The target is the plasmid stabilization system protein ParE from an unclassified Flavobacterium, possibly a single domain of it: MLKSVRWSSFASKDLSNLLDYLEAKWNKKVCLNFIEKLDHSIHQIQINPAQFPYFNASLQIRKCVITKHNSLFYRVTSTRIEILRLYDTRQNPNDFSF

The starting design is a minibinder of 94 residues: QSLEEILKYLKKRKKSSSGFFAAMVFYFRLLVKDFDANPSPDNKSAILELFTLFKRIMKDTENFETFYEKMSDLVRDEKIRKKLKKIYERIKNQ

Predicted starting complex, target first:
Amino acid sequence: MLKSVRWSSFASKDLSNLLDYLEAKWNKKVCLNFIEKLDHSIHQIQINPAQFPYFNASLQIRKCVITKHNSLFYRVTSTRIEILRLYDTRQNPNDFSF
Amino acid sequence: QSLEEILKYLKKRKKSSSGFFAAMVFYFRLLVKDFDANPSPDNKSAILELFTLFKRIMKDTENFETFYEKMSDLVRDEKIRKKLKKIYERIKNQ
């Protein structure tokens, strides 16, 4: 049975900001392609939540690379997968919190 | 039509897929932008219909709450905001 996925408020804002950026710089098709890759990555996490390495083992935060520029940060609980952040590497990762 | 496009996408995805959340964010943003560019009854109705559909299909109430809170900030029109709030607060669903 696949664990359910929960989006945090931070991750939801990250997604909205990234889609705004992609549409402004590129186009709607690039946004849709990213969404397909994001959905694929989340599905892979649901299939095997432990397959991606820890970013911070103390906080139980794992990192899944979606594209060259985007990574998904998540935590696995007993009941679900929590999407914590959607990071754009063109932003400094040391500047965001979980 | 954006609603037809969304329905096709959802039919291709499994029920438990998180793809609904990202797709919902994407399409809701687009409809709000369409309304901001051309405030018409049809564009207003599209936003409300899409939101109602998302409430029905997003089974995780916490994800829908997160979606509502973040997406309502994008809506500048007060009449639409009030209607979104009414739809969200209708708790009598099964």
């Amino acid at each position: 049975m696949l664990k359910s996925v929960r989006w945090s408020s931070f991750a939801s804002k990250d997604l909205s900001n990234l889609l705004d950026y992609l549409e402004a710089k590129w186009n709607k098709k690039v946004c849709l392609n990213f969404i397909e890759k994001l959905d694929h990555s989340i599905h892979q996490i649901q299939i095997n939540p432990a397959q991606f390495p820890y970013f911070n083992a103390s906080l139980q935060i794992r990192k899944c690379v979606i594209t060259k520029h985007n990574s998904l940060f998540y935590r696995v609980t007993s009941t679900r997968i929590e999407i914590l952040r959607l990071y754009d590497t063109r932003q400094n990762p040391n500047d965001f919190s979980f | 039509q954006s609603l037809e496009e969304i329905l096709k996408y959802l039919k291709k995805r499994k029920k438990s897929s998180s793809g609904f959340f990202a797709a919902m964010v994407f399409y809701f943003r687009l409809l709000v932008k369409d309304f901001d560019a051309n405030p018409s009854p049809d564009n207003k109705s599209a936003i409300l219909e899409l939101f109602t559909l998302f409430k029905r299909i997003m089974k995780d109430t916490e994800n829908f709450e997160t979606f509502y809170e973040k997406m309502s900030d994008l809506v500048r029109d007060e009449k639409i905001r009030k209607k979104l709030k009414k739809i969200y607060e209708r708790i009598k669903n099964q």

The site is mostly helical. It offers a hydrophobic stretch that includes target Leu15, Leu19, Leu32, Ile35 and Ile42, an acidic patch at Asp20 and Glu23, and a strand running from Val5 to Trp7. The binder lays its second helix along the hydrophobic stretch, while its fourth helix meets the strand and target Ser9 and Ser12.

Every structure and every verdict on binding that follows is computed, and none has been measured. Each variant makes one substitution in the best design so far, which we call the reference.

We begin with p.Lys70Leu, which is predicted to strengthen binding greatly. In the binder's fourth helix, Lys70 lies against target Ser9 and Ser12. Leucine keeps Ser12 and shifts toward Lys13 and Ser16. A plausible reading is that a compact hydrophobic side chain fits this helical surface better and removes a positive charge near the target's lysine. Elsewhere, binder Ala22 gains contact with target Leu15, binder Tyr27 with target Leu32, and binder Glu69 forms a hydrogen bond to target Ser9. This variant becomes the reference.

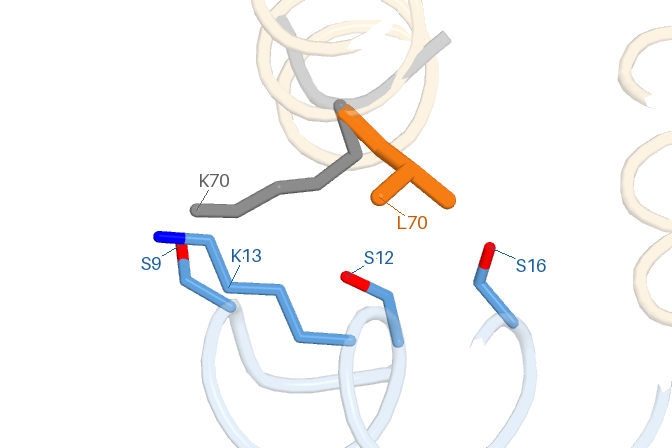
Here is p.Lys70Leu, with the old side chain in gray, the new one in orange, and target Ser9, Ser12, Lys13 and Ser16 in blue. Each close-up shows one of several predicted models, with close polar atoms joined by dashes; some don't hold up in repeat predictions, and the text doesn't count them.

With p.Lys33Met, predicted binding is weaker. Lys33, in the binder's second helix, forms salt bridges with target Asp20 and Glu23, whereas methionine only grazes Glu23. It has a similar reach but no charge, so the loss of the ion pairs is the likely cost. Lysine stays.

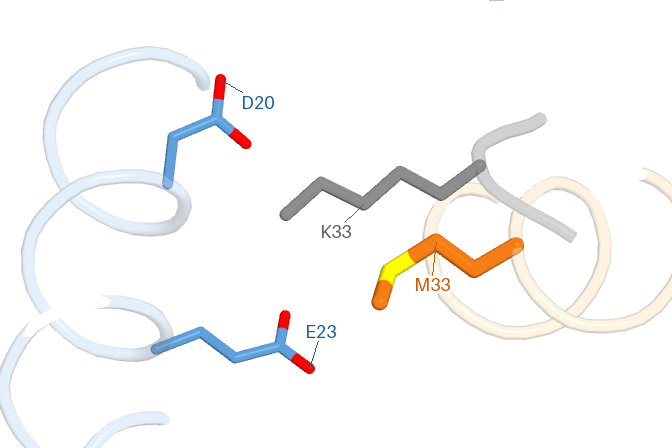
The site of p.Lys33Met is shown with target Asp20 and Glu23.

The substitution p.Arg13Asn is expected to enhance affinity. In the reference, this binder loop arginine forms salt bridges with target Glu36 and Asp39. Asparagine gives them up and merely brushes Glu36, while binder Ser16 gains a hydrogen bond to target Asp39. Perhaps the shorter residue lets the loop settle differently, though the contacts do not fully explain the gain. We carry Asn13 forward alongside Leu70.

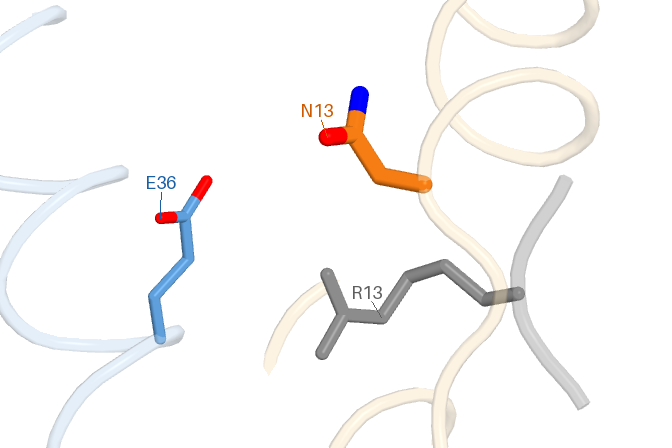
This view of p.Arg13Asn, with the old binder laid onto the new pose, includes target Glu36.

For p.Phe21Trp, predicted affinity decreases sharply. Phe21, in the binder's second helix, nestles against target Trp7, Ser12 and Leu15, and tryptophan retains only Trp7. Binder Ala22 also parts from target Leu15, and binder Thr66 loses a hydrogen bond to target Arg6. The larger ring system probably cannot fit without disturbing its neighbours. The reference is unchanged.

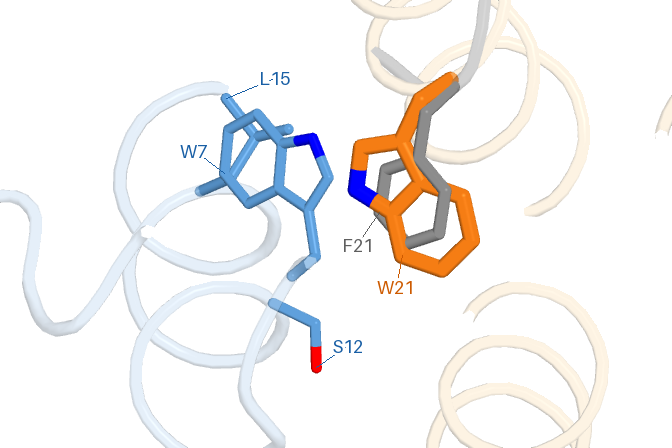
Target Trp7, Ser12 and Leu15 are drawn around p.Phe21Trp.

Next comes p.Glu62Gly, which is predicted to be deleterious. From the binder's fourth helix, Glu62 rests against target Arg6 and forms salt bridges with both Arg6 and Arg80. Glycine offers only a backbone hydrogen bond to Arg6, and binder Arg29 loses its packing against target Ser16. Removing the acid from this basic patch likely matters, and glycine may also loosen the helix. We keep glutamate.

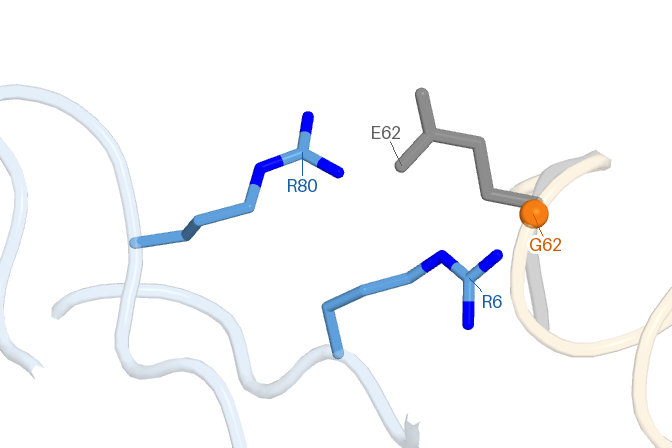
The substitution p.Glu62Gly appears with target Arg6 and Arg80.

Back at binder position 33, p.Lys33Trp is predicted to weaken binding severely. The salt bridges to target Asp20 and Glu23 disappear, and tryptophan finds no lasting partner. More distant contacts go too: binder Tyr9 with target Leu32, binder Ser16 with target Asp39, and binder Ser18 with target Trp7. Together with methionine, this suggests that the acidic patch needs a positive charge, and that bulk compounds its loss. Lys33 remains.

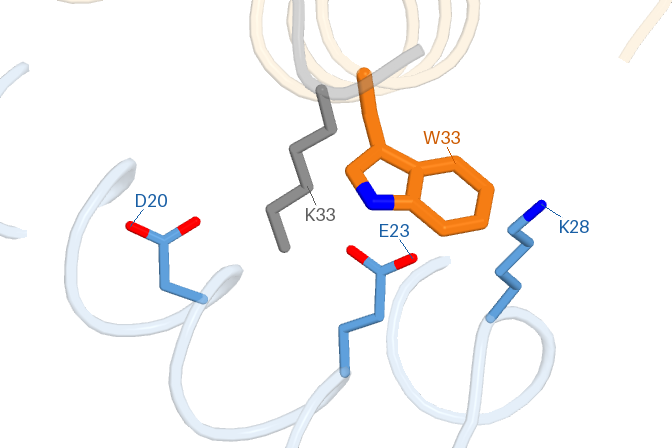
Here p.Lys33Trp is seen with target Asp20, Glu23 and Lys28.

The variant p.Leu74Thr is predicted to be neutral. Leu74, in the binder's fourth helix, has only a glancing contact with target Ser16, and threonine has no consistent contact. Binder Phe26 picks up target Glu23, while binder Ser18 and Tyr27 let go of target Trp7 and Leu32, respectively. The position seems too peripheral for this change to matter, and the reference stands.

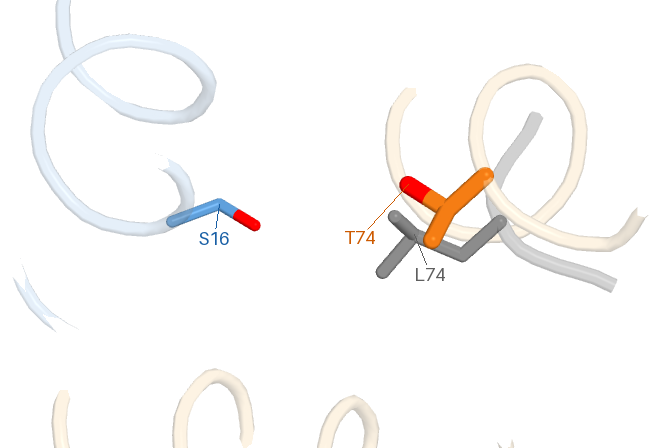
The close-up of p.Leu74Thr includes target Ser16.

Predicted binding is much weaker with p.Ser18Leu. In the binder's second helix, Ser18 hydrogen bonds to target Trp7 and sits against Ile42. Leucine loses that bond and presses on Asp39 as well as Ile42. Binder Tyr9 and Tyr27 both leave target Leu32, and binder Thr66 loses its bond to target Arg6. A bulky, branched side chain may simply crowd this spot, so serine is retained.

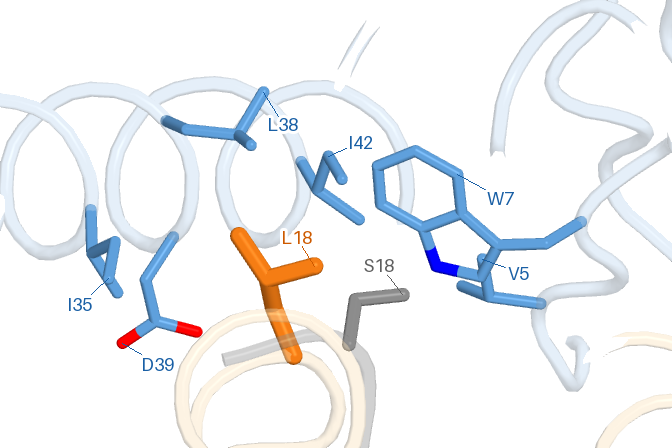
Around p.Ser18Leu lie target Val5, Trp7, Ile35, Leu38, Asp39 and Ile42.

With p.Tyr9Met, predicted affinity is essentially unchanged. Tyr9 reaches from the binder's first helix to lean on target Leu32, which methionine scarcely meets. The contacts of binder Ser18 with target Trp7 and binder Tyr27 with target Leu32 also lapse. An aromatic ring therefore appears dispensable here, but the variant offers no gain and is not adopted.

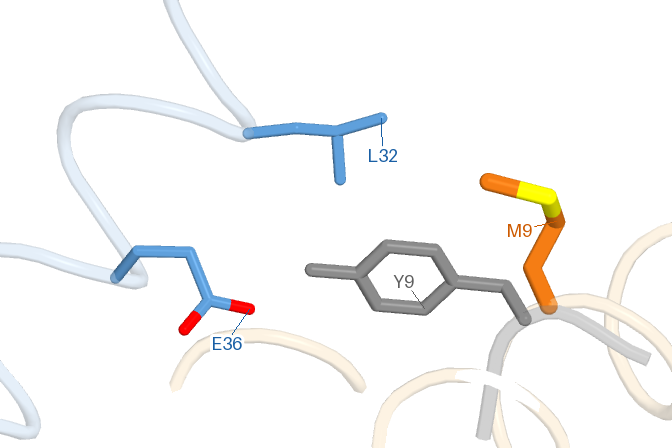
Target Leu32 and Glu36 accompany p.Tyr9Met.

The substitution p.Phe21Val is expected to leave affinity about where it was. Valine makes none of phenylalanine's contacts with target Trp7, Ser12 and Leu15, and hydrogen bonds from binder Ser18, Thr66 and Glu69 are lost. However, binder Phe67 now packs against target Trp7 and Ser12, which may compensate, and binder Phe26 reaches target Glu23. Position 21 seems to tolerate shrinking better than enlargement. Phenylalanine stays in the reference.

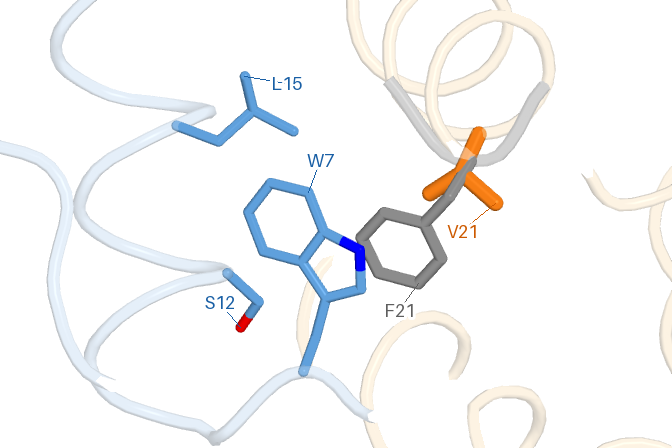
This is p.Phe21Val beside target Trp7, Ser12 and Leu15.

Turning to p.Ser18Met, we find that predicted affinity decreases. Methionine contacts target Val5 and Ile42 but gives up serine's hydrogen bond to Trp7, and binder Glu69 loses its bond to target Ser9. The penalty is milder than with leucine, perhaps because a flexible, unbranched chain adapts better to a tight space. Again we keep serine.

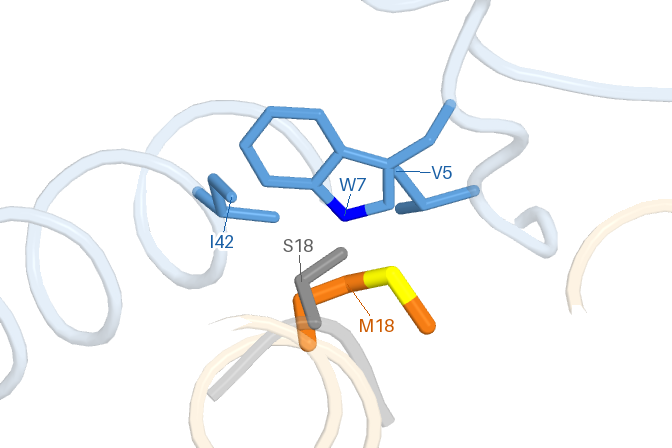
The view of p.Ser18Met shows target Val5, Trp7 and Ile42.

Now p.Tyr27Asn is expected to reduce affinity. Tyr27, in the binder's second helix, lies against target Leu32, while asparagine makes no persistent contact. Binder Phe21 and Ala22 both lose target Leu15 as well. Since the Tyr27 contact also vanishes in some neutral variants, the cost may lie in how the helix is seated, and asparagine is a poor helix former. The variant is set aside.

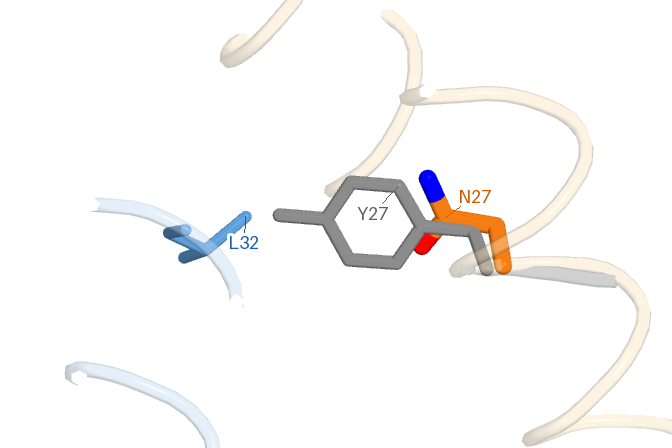
Target Leu32 is shown next to p.Tyr27Asn.

The variant p.Leu30Tyr is predicted to be strongly deleterious. Leu30, also in the binder's second helix, rests on target Lys28, whereas tyrosine contacts Glu23 instead. The ring may be too large for leucine's place, although this exchange of partners alone hardly explains so large a drop. Leucine is kept.

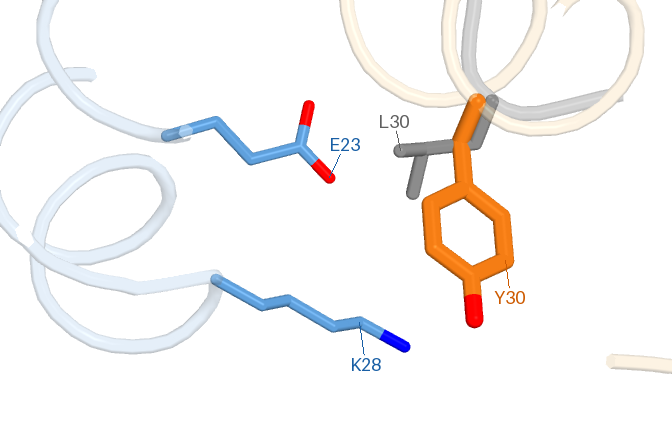
Here p.Leu30Tyr is drawn with target Glu23 and Lys28.

For p.Phe21Pro, predicted binding is about the same. Like valine, proline abandons target Trp7, Ser12 and Leu15. Binder Phe26, Glu62 and Asn63 gain packing against target Glu23, Arg80 and Trp7, respectively. Meanwhile binder Val25 and Arg29 lose packing against target Leu15 and Ser16, and binder Glu62 loses its salt bridge to target Arg6. Proline often disrupts helices, but this position lies early in the helix, where it may be easier to accommodate. The reference does not change.

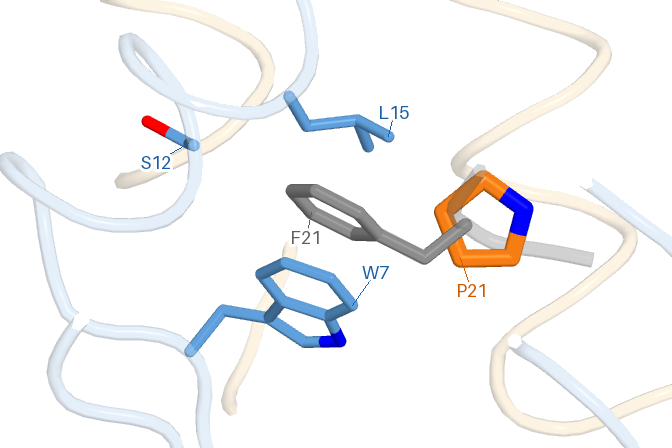
The site of p.Phe21Pro is framed by target Trp7, Ser12 and Leu15.

The substitution p.Tyr9Leu is predicted to weaken binding. Leucine does not maintain tyrosine's contact with target Leu32. Binder Tyr27 also leaves that residue, and binder Ser18 and Thr66 lose their hydrogen bonds to target Trp7 and Arg6. Methionine is tolerated here, so reach may matter more than aromatic character, with leucine falling short. Tyrosine remains.

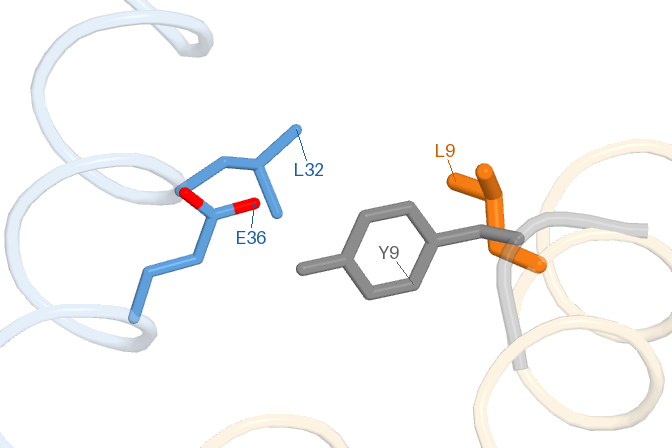
This close-up places p.Tyr9Leu with target Leu32 and Glu36.

With p.Ala23Leu, the effect is predicted to be neutral. Ala23, in the binder's second helix, only skims target Ile35, and leucine packs against it properly. Yet binder Phe21 loses target Leu15, and binder Tyr27 loses target Leu32. The local gain is plausibly offset by these losses, and we stay with alanine.

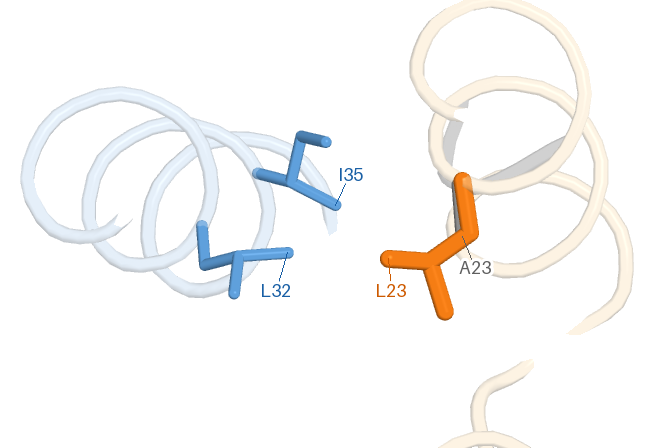
Target Leu32 and Ile35 are shown with p.Ala23Leu.

For p.Ser18Ala, predicted affinity increases. Serine's hydroxyl is gone, but alanine hydrogen bonds to target Trp7 through its backbone, keeps Ile42 and adds Val5. Binder Lys15 gains packing against target Ile35, and binder Asp60 gains a salt bridge to target Arg80, while binder Gly19 and Thr66 lose hydrogen bonds to target Asp39 and Arg6. A small, helix-favoring methyl group seems to suit this hydrophobic spot without the crowding inferred for leucine and methionine. This variant becomes the reference.

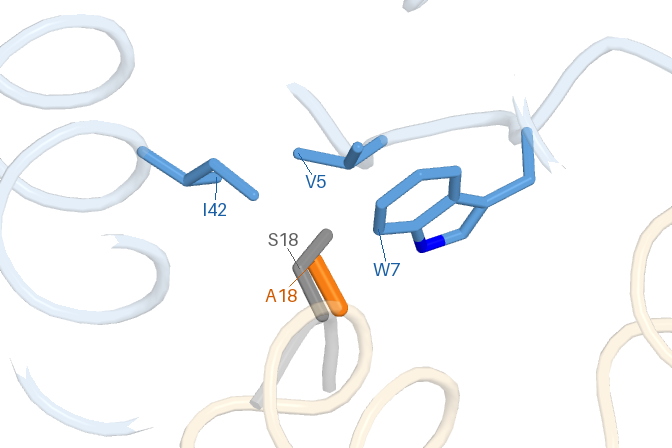
The substitution p.Ser18Ala is seen among target Val5, Trp7 and Ile42.

That reference is the best design overall, combining p.Lys70Leu, p.Arg13Asn and p.Ser18Ala. Its modelled interface is confident, and its predicted binding is far stronger than that of the starting design.

The final sequence is: QSLEEILKYLKKNKKSSAGFFAAMVFYFRLLVKDFDANPSPDNKSAILELFTLFKRIMKDTENFETFYELMSDLVRDEKIRKKLKKIYERIKNQ

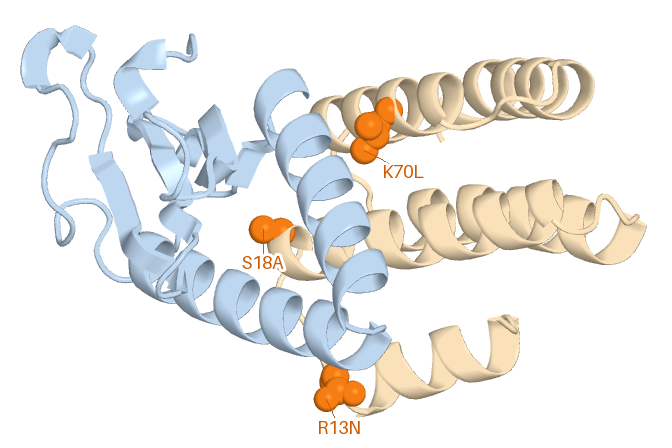
The whole final complex shows the target in pale blue, the binder in pale orange, and the side chains that differ from the start as orange spheres.

So what does this target want? The predictions favor a binder helix lying closely along its hydrophobic stretch. Binder Ala22, Val25 and Phe26 form the center of that contact, with Phe26 spanning target Leu19 to Ile35, and binder Asn63 bonds to the backbone of the target's strand, though none of these is varied here. Around them, the favored choices are a small nonpolar residue at binder position 18, leucine at 30 and 70, tyrosine at 27, and a long side chain at 9.

Charge is favored in particular places: lysine at binder position 33 facing target Asp20 and Glu23, and glutamate at 62 facing target Arg6 and Arg80. At loop position 13, neutral asparagine is preferred to arginine despite the salt bridges given up. Binder positions 23 and 74 tolerate the changes tried, and 21 accepts smaller residues. Above all, the predictions argue against stripping the charge from 33 or 62, and against adding bulk at 18, 21, 30 or 33.